Shaping an antibody Fv against a naphthalene dioxygenase ferredoxin

Our starting design was an antibody Fv set against the ferredoxin subunit of a naphthalene 1,2-dioxygenase system from Pirellulaceae. Every structure and binding verdict here came from computation, with nothing measured.

Target sequence: MPNWIDVAAEADCQLGQALEVVAAKRMVAVYHTEEGYFATDGMCAHQGGPVGQGELCGNIVTCPWHGWQYDVTSGKHLLSSIHLDCYPVKVEDGRIWVDIPSDDEG

Starting design: VH: EVQLVQSGAEVKKPGESLRISCKGSGYTFTDYDIEWVRQMPGKGLEWMGDIFPGDSDTNYSPSFQGHVTISADKSISTAYLQWSSLKASDTAMYYCARHGGPGRYGFAYWGQGTLVTVSS VL: DIVMTQTPLSLPVTPGEPASISCKSSQSLVFSKTGISFLTWYLQKPGQSPQLLIYWASLRASGVPDRFSGSGSGTDFTLKISRVEAEDVGVYYCQNLFQLPLTFGQGTKLEIK

In silico complex, binder last:
Amino acid sequence: MPNWIDVAAEADCQLGQALEVVAAKRMVAVYHTEEGYFATDGMCAHQGGPVGQGELCGNIVTCPWHGWQYDVTSGKHLLSSIHLDCYPVKVEDGRIWVDIPSDDEG
Amino acid sequence: EVQLVQSGAEVKKPGESLRISCKGSGYTFTDYDIEWVRQMPGKGLEWMGDIFPGDSDTNYSPSFQGHVTISADKSISTAYLQWSSLKASDTAMYYCARHGGPGRYGFAYWGQGTLVTVSS
Amino acid sequence: DIVMTQTPLSLPVTPGEPASISCKSSQSLVFSKTGISFLTWYLQKPGQSPQLLIYWASLRASGVPDRFSGSGSGTDFTLKISRVEAEDVGVYYCQNLFQLPLTFGQGTKLEIK
Repeated sequence: MPNWIDVAAEADCQLGQALEVVAAKRMVAVYHTEEGYFATDGMCAHQGGPVGQGELCGNIVTCPWHGWQYDVTSGKHLLSSIHLDCYPVKVEDGRIWVDIPSDDEG
Repeated sequence: EVQLVQSGAEVKKPGESLRISCKGSGYTFTDYDIEWVRQMPGKGLEWMGDIFPGDSDTNYSPSFQGHVTISADKSISTAYLQWSSLKASDTAMYYCARHGGPGRYGFAYWGQGTLVTVSS
Repeated sequence: DIVMTQTPLSLPVTPGEPASISCKSSQSLVFSKTGISFLTWYLQKPGQSPQLLIYWASLRASGVPDRFSGSGSGTDFTLKISRVEAEDVGVYYCQNLFQLPLTFGQGTKLEIK
């Protein structure tokens, strides 16, 4: 079942920007690229770096702590098999929504 | 089901070497840090250090830097904590742990602990 | 290193009564952009491994009863148990997850009197 969560105003994530949000007990990064909006886990698998505070260039975000680069459309790290989970995004009535699995007991 | 299973209890003498293990299962081992925590008898928890098995990036608490070695063998999903020369003060329970999500979500999964006893 | 200071260190409680434990960090645990405080709480029951209760100061981990709640931000944090049960006996620890080393508080031993 989808769990759409209102995470930000559209105006808060301009083209070329990454945005860091908390939703459904998770840190999530939202990205506005020329291909649209994308969302991934907000912390880098590598020591928890804040990916959503990274620099976005095209579809590539660079984590500010260790310089790891991810394709935000797939969550894949450019130089390894490591990836971030991705979440569906929609924009309605000036708001950004992300579909994040709710309460996961297991 | 995520599980961390540690090697069994050890009884050692000062000056001996030791390597204890923490085997992760039920998840992609290379995607999460493994944390090591010491608990001396009757005392609180002390963070010792961690490793990210995906690239072997390792961090140590200053209190443990140079005294232990943290490593991992990702081919068998196992992290290690190692001493080259044990001291009586190394007598403690040692836990491995993993965060609840990718990043700093708190140590949601813990091994059962490995009791290390170092005495003459 | 961030020092985590818990009070009280010993907490005798009558069953059914509330309990409150304080944790103070020597510096802020807040990421400036998110407002999240990277503060965790654990319970270690007698003879067991620690278990995660609360992360990010106020979020209950999976399976943790509603009687446990966390609050606070920055440097001052509180864990509350609304009605203590016999199974809540053990040692409670707070922990800094903001920066290395990931230091713990000294622990608060909760006992039934």

Residues are numbered sequentially along each chain, without an antibody scheme. The heavy-chain CDR-H1 and CDR-H2 loops sat over target A45 to Q47, W68 and I82, while CDR-H3 reached target R26, D41, M43 and W65. The light chain lay along target E20 to M27. Each variant was built on the best design so far, the current lead.

1. We began with heavy-chain F52Y and light-chain S62G. F52 had rested against target A45, H46, W68 and I82, while S62 had no lasting contact. Introducing them gave essentially no shift in predicted binding, so the starting design stayed. Y52 kept only A45 and I82, and heavy-chain D55 lost its hydrogen bond to target H46, losses that leave the tie unexplained.

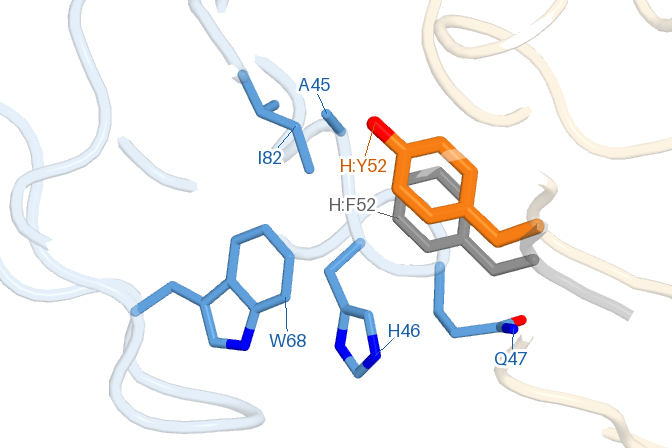
Heavy-chain F52Y by target A45, H46, W68 and I82, with the old side chain gray, the new one orange and target residues blue. Each close-up shows one of several predicted models, with close polar atoms joined by dashes; the text follows the consensus of the predictions, so the two can differ.

2. Heavy-chain Y105L came with light-chain I36L. Y105 had lain against target R26 and M43 and hydrogen-bonded to the M27 backbone; I36 had touched target V22. The changes left the predicted hold looser and were dropped. No reliable placement emerged, but leucine lacks tyrosine's ring and hydroxyl, a plausible cost.

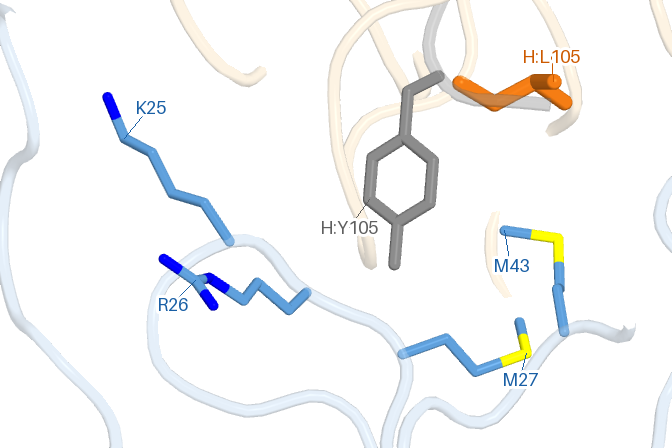
Heavy-chain Y105L, overlaid on the earlier pose, near target R26, M27 and M43.

3. Light-chain T34V and L59F changed residues lying against target E20 and K25, respectively. What they did, basically, was boost predicted binding, making this the current lead. V34 stayed on E20, while F59 covered both K25 and target V22. Extra nonpolar contact may have helped, though neither change was tested alone.

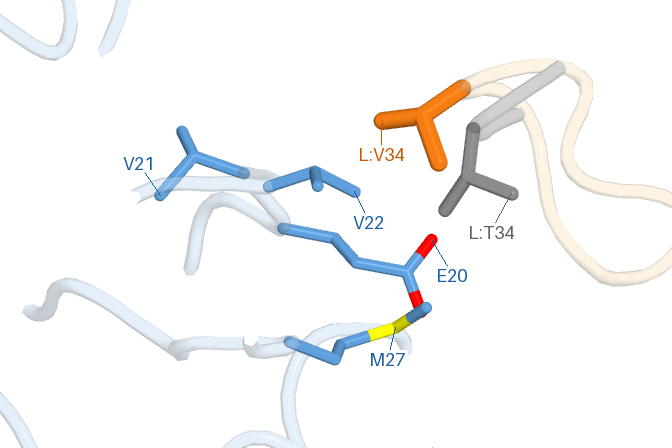
Light-chain T34V beside target E20, V22 and M27.

4. Heavy-chain G54Y and G101R replaced two glycines, the first grazing target I82, the second without steady contact. The predicted effect was favorable, and both were carried forward. Y54 settled against target S80 and I82. R101 formed salt bridges with target D41 and D85 and a hydrogen bond to Y87, despite lying against the like-charged R26. Light-chain V34 also gained target V22 and M27. Together these gains apparently outweighed the hydrogen bonds lost by heavy-chain D55 and N59.

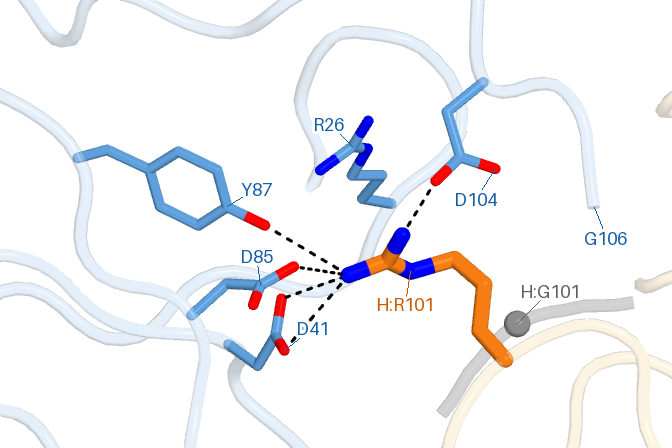
Heavy-chain G101R among target R26, D41, D85 and Y87.

5. Next came heavy-chain N59I and light-chain V34G. N59 had skimmed target Q47, and V34 had covered target E20, V22 and M27. Once they were introduced, the modelled interaction weakened sharply, and we kept the current lead. I59 leaned on Q47, but G34 held nothing and light-chain F31 lost M27. Removing the valine probably left that patch exposed.

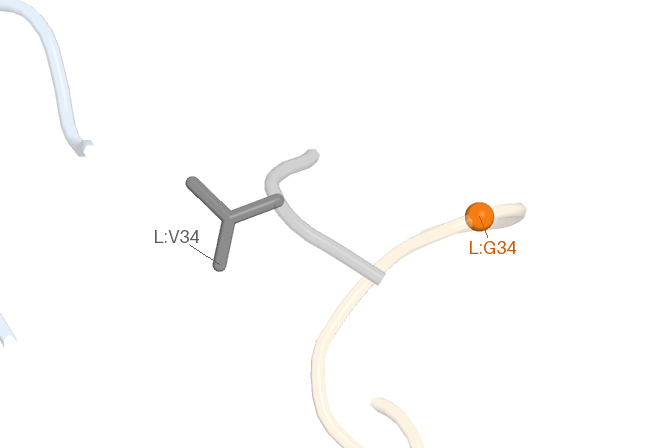
Light-chain V34G, with the old binder overlaid on the new pose and no target residue near enough to draw.

6. This variant combined heavy-chain F52L, Y54K and D57T with light-chain F59L. The heavy-chain rings had covered target A45, H46, W68, S80 and I82, D57 had hydrogen-bonded to H46, and F59 had met target V22 and K25. It was predicted to be much the weaker binder and was set aside. L52 kept only H46, K54 only I82 and L59 only K25, while T57 lost the hydrogen bond. Thinner coverage was the likely cause.

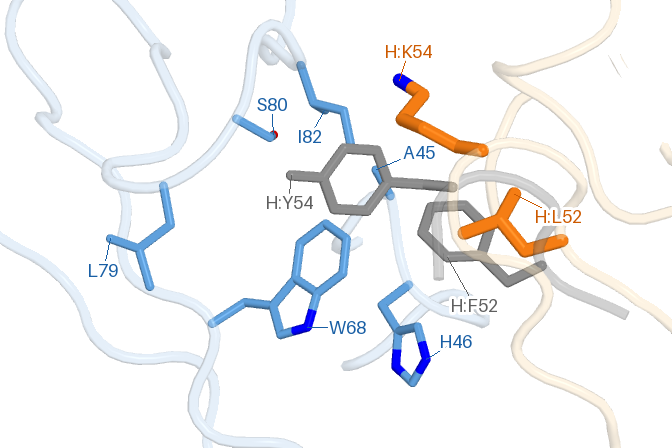
Heavy-chain Y54K and F52L near target A45, H46, W68, S80 and I82.

7. Light-chain K33L and S62T altered a residue brushing target E20 and one with no steady partner. Introducing them brought no real shift in predicted binding, and neither was kept. L33 only skimmed target E20 and Q53, and T62 stayed free, suggesting both positions were peripheral.

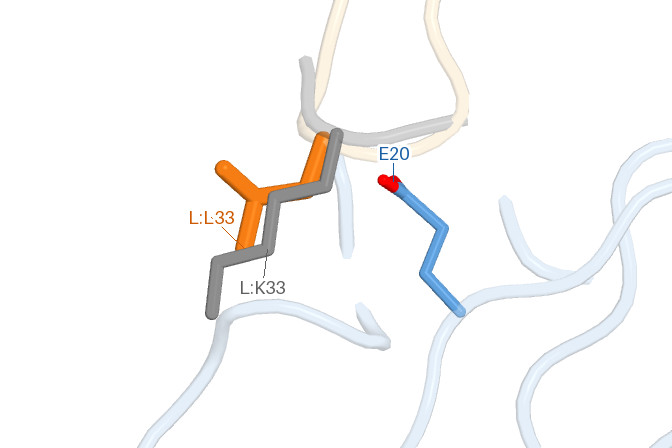
Light-chain K33L beside target E20.

8. Heavy-chain T30N and D33E joined light-chain F59M and R60L. T30 had grazed target I82, D33 had hydrogen-bonded to Q47, F59 had covered V22 and K25, and R60 had bonded to K25 through its own backbone. The predicted hold was about as it had been, so the current lead stood. The longer E33 reached Q47's backbone as well, while M59 lost V22, perhaps offsetting that gain. L60 kept the backbone bond, which needs no particular side chain.

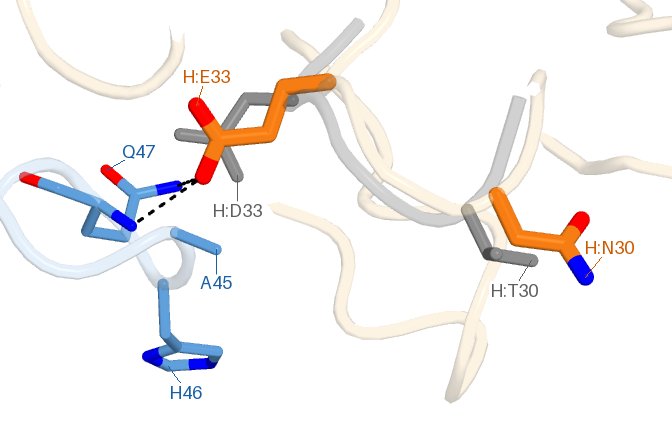
Heavy-chain D33E and T30N, with target A45, H46 and Q47.

9. Heavy-chain R101K was paired with light-chain Y55L. R101 had engaged target R26, D41, D85 and Y87, and the framework residue Y55 had hydrogen-bonded to the target K25 backbone. The pair cut predicted binding steeply and was discarded. The complex could not be placed with confidence. Lysine keeps the charge but lacks arginine's branched hydrogen-bonding group, and leucine has no hydroxyl, so either could have mattered.

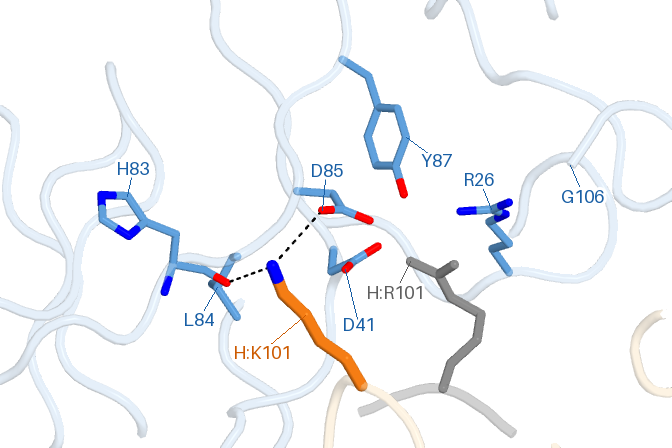
Heavy-chain R101K among target R26, D41, D85 and Y87.

10. Here we had heavy-chain Y54L, D55E and D57T, plus light-chain F31H. Y54 had met target S80 and I82, D55 had skimmed H46 and W68, D57 had bonded to H46, and F31 had covered M27, P50 and W65. The predicted effect was strongly unfavorable, and nothing was retained. The pose was too uncertain to read, though disturbing both ends of the interface may have been too much.

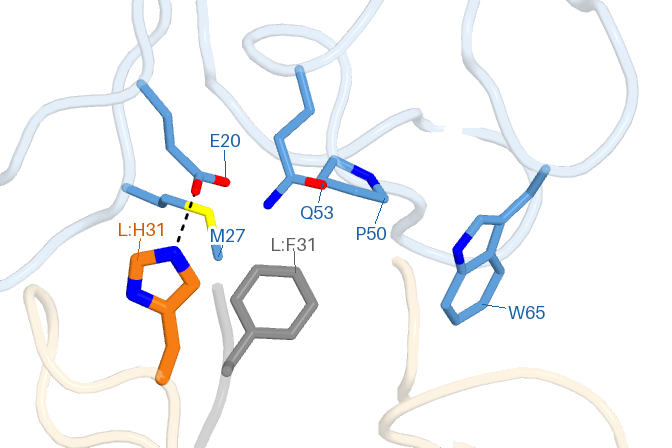
Light-chain F31H near target M27, P50 and W65.

11. Heavy-chain D33E and R104K came with light-chain F31Y and L100Q. D33 had bonded to target Q47, and R104 to its backbone while touching W65. F31 had covered target M27, P50 and W65, and L100 had grazed Q47. With these in place, the modelled interaction strengthened, and all four entered the current lead. Y31 left W65 but hydrogen-bonded to target E20 and Q53. E33 and Q100 both bonded to Q47, while K104 kept only W65. The added polar pairing likely helped, though D33E had also appeared in a tie.

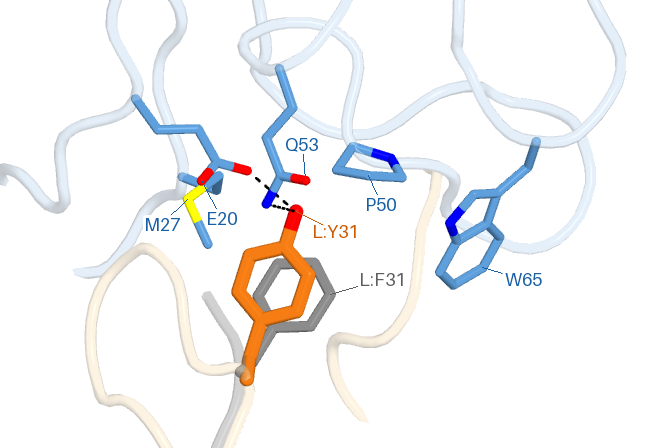
Light-chain F31Y among target E20, M27, P50, Q53 and W65.

12. Light-chain I36D and W56F changed two residues touching target M27, with W56 also spanning R26 and M43. This variant was predicted to bind far more weakly and was dropped. It yielded no dependable pose, but a charge and a smaller ring plausibly suited the two methionines poorly.

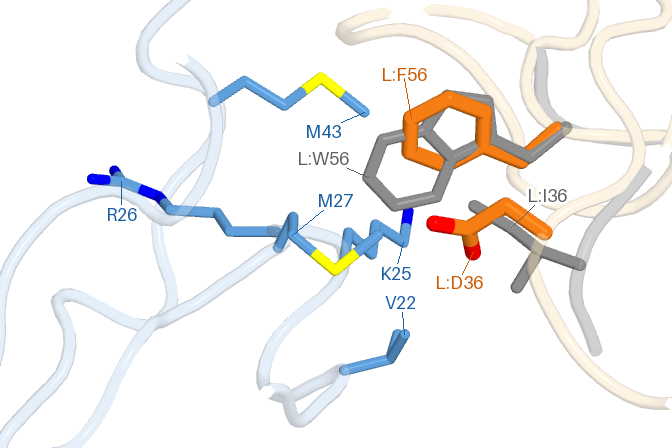
Light-chain W56F and I36D, overlaid on the earlier pose, near target R26, M27 and M43.

13. Heavy-chain T30Y, Y54L and G103L accompanied light-chain Y55W. T30 had brushed target I82, and G103 target M43, C44 and G48. Y54 had covered S80 and I82 and bonded to the L79 backbone, and Y55 to the K25 backbone. Introducing them gave a large decline in predicted binding, so none survived. Y30 bonded to target S81 and L103 added contacts, but L54 shifted to W68, both backbone bonds vanished, and heavy-chain E33 lost a bond to Q47. Added bulk apparently could not replace those hydrogen bonds.

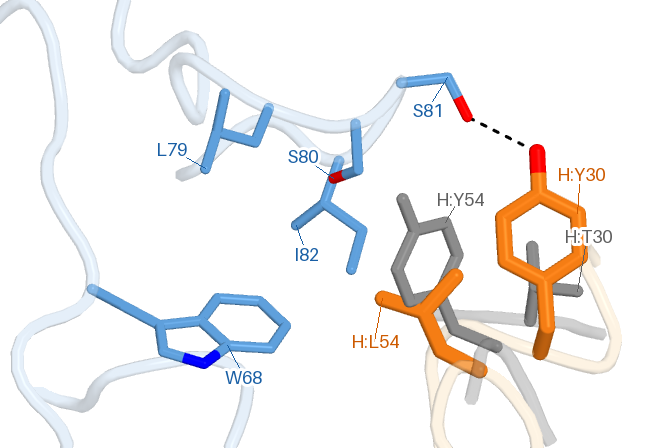
Heavy-chain Y54L and T30Y near target W68, L79, S81 and I82.

14. Heavy-chain D57H went with light-chain Y31L, V34W and I36S. D57 had bonded to target H46 and Y31 to E20 and Q53, while all three light-chain residues had touched target M27. The predicted hold became much looser, and the current lead remained. W34 reached the E20 backbone and V21, but H57, L31 and S36 made only glancing contacts. Losing the original bonds and that cover on M27 probably hurt.

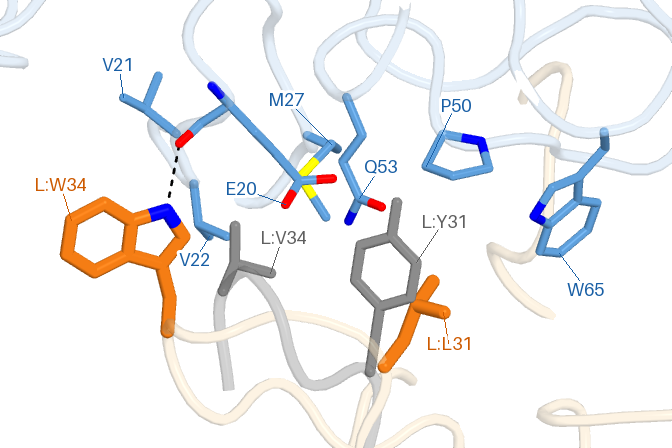
Light-chain Y31L and V34W near target E20, V21, M27 and Q53.

15. Heavy-chain F52N, Y54K and K104D were combined with light-chain W56K. F52 and Y54 had flanked target I82, K104 had lain on W65, and W56 had spanned R26, M27 and M43. They greatly reduced predicted binding and were rejected. No trustworthy arrangement was found; swapping three rings for polar side chains presumably removed too much nonpolar surface.

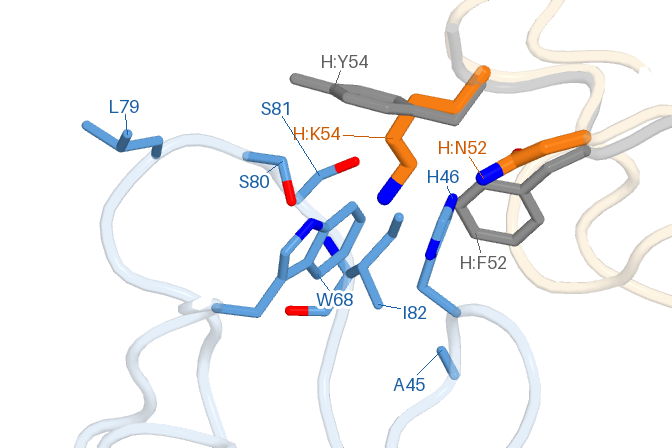
Heavy-chain F52N and Y54K, overlaid on the earlier pose, near target H46, W68 and I82.

16. Heavy-chain D31V, R101M and K104M came with light-chain S62T. D31 had grazed target A45 and I82, R101 had paired with D41, D85 and Y87, K104 had touched W65, and S62 had bonded to the D104 backbone. The predicted effect was heavily unfavorable, and the changes were dropped. V31 settled on I82, but M101 kept only target R26, M104 left W65, and T62 lost its bond. The missing salt bridges were a likely contributor.

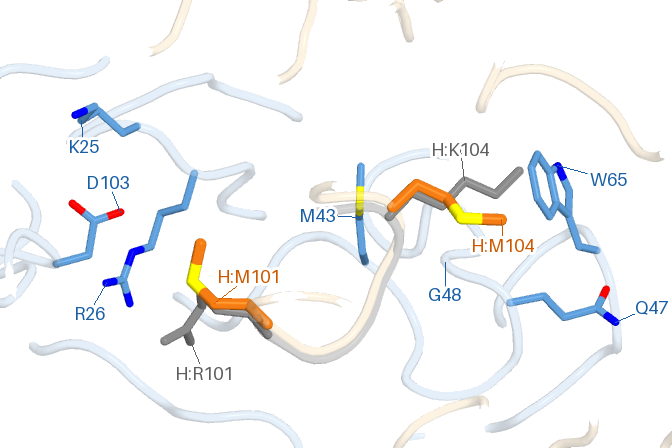
Heavy-chain R101M and K104M near target R26, M43, Q47 and W65.

The best design overall was variant 11, carrying heavy-chain D33E, G54Y, G101R and R104K and light-chain F31Y, T34V, L59F and L100Q. It was predicted to bind far better than the start, with moderate confidence in its interface.

Final design: VH: EVQLVQSGAEVKKPGESLRISCKGSGYTFTDYEIEWVRQMPGKGLEWMGDIFPYDSDTNYSPSFQGHVTISADKSISTAYLQWSSLKASDTAMYYCARHGRPGKYGFAYWGQGTLVTVSS VL: DIVMTQTPLSLPVTPGEPASISCKSSQSLVYSKVGISFLTWYLQKPGQSPQLLIYWASFRASGVPDRFSGSGSGTDFTLKISRVEAEDVGVYYCQNLFQQPLTFGQGTKLEIK

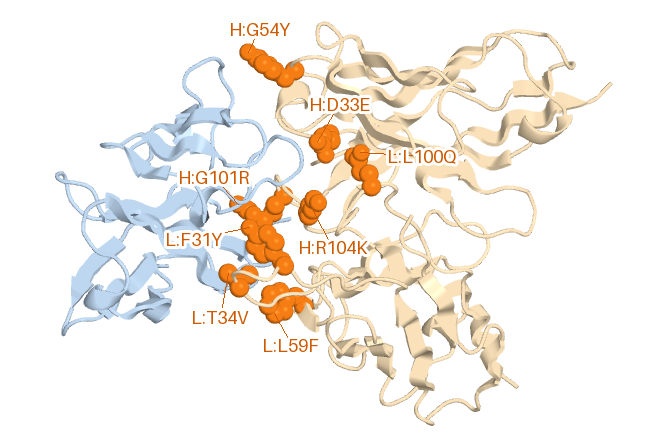
The final complex, with the target pale blue, the binder pale orange and side chains that differ from the start as orange spheres.

So what does this target want? Changes always came in groups, so single assignments remain inferences. The predictions favored arginine at heavy-chain 101 for target D41 and D85, and aromatic rings at heavy-chain 52 and 54 around target I82. They favored hydrogen-bond partners for target Q47 and H46, supplied by heavy-chain E33 and D57 and light-chain Q100. Around target V22, M27 and M43, they favored nonpolar cover from light-chain V34, I36 and W56 and heavy-chain Y105. Tyrosine suited light-chain 31, facing target E20 and Q53, and light-chain 55, facing the K25 backbone. They argued against replacing that arginine, even with lysine, trading the central rings for smaller or charged side chains, or putting glycine or small polar residues beside target M27.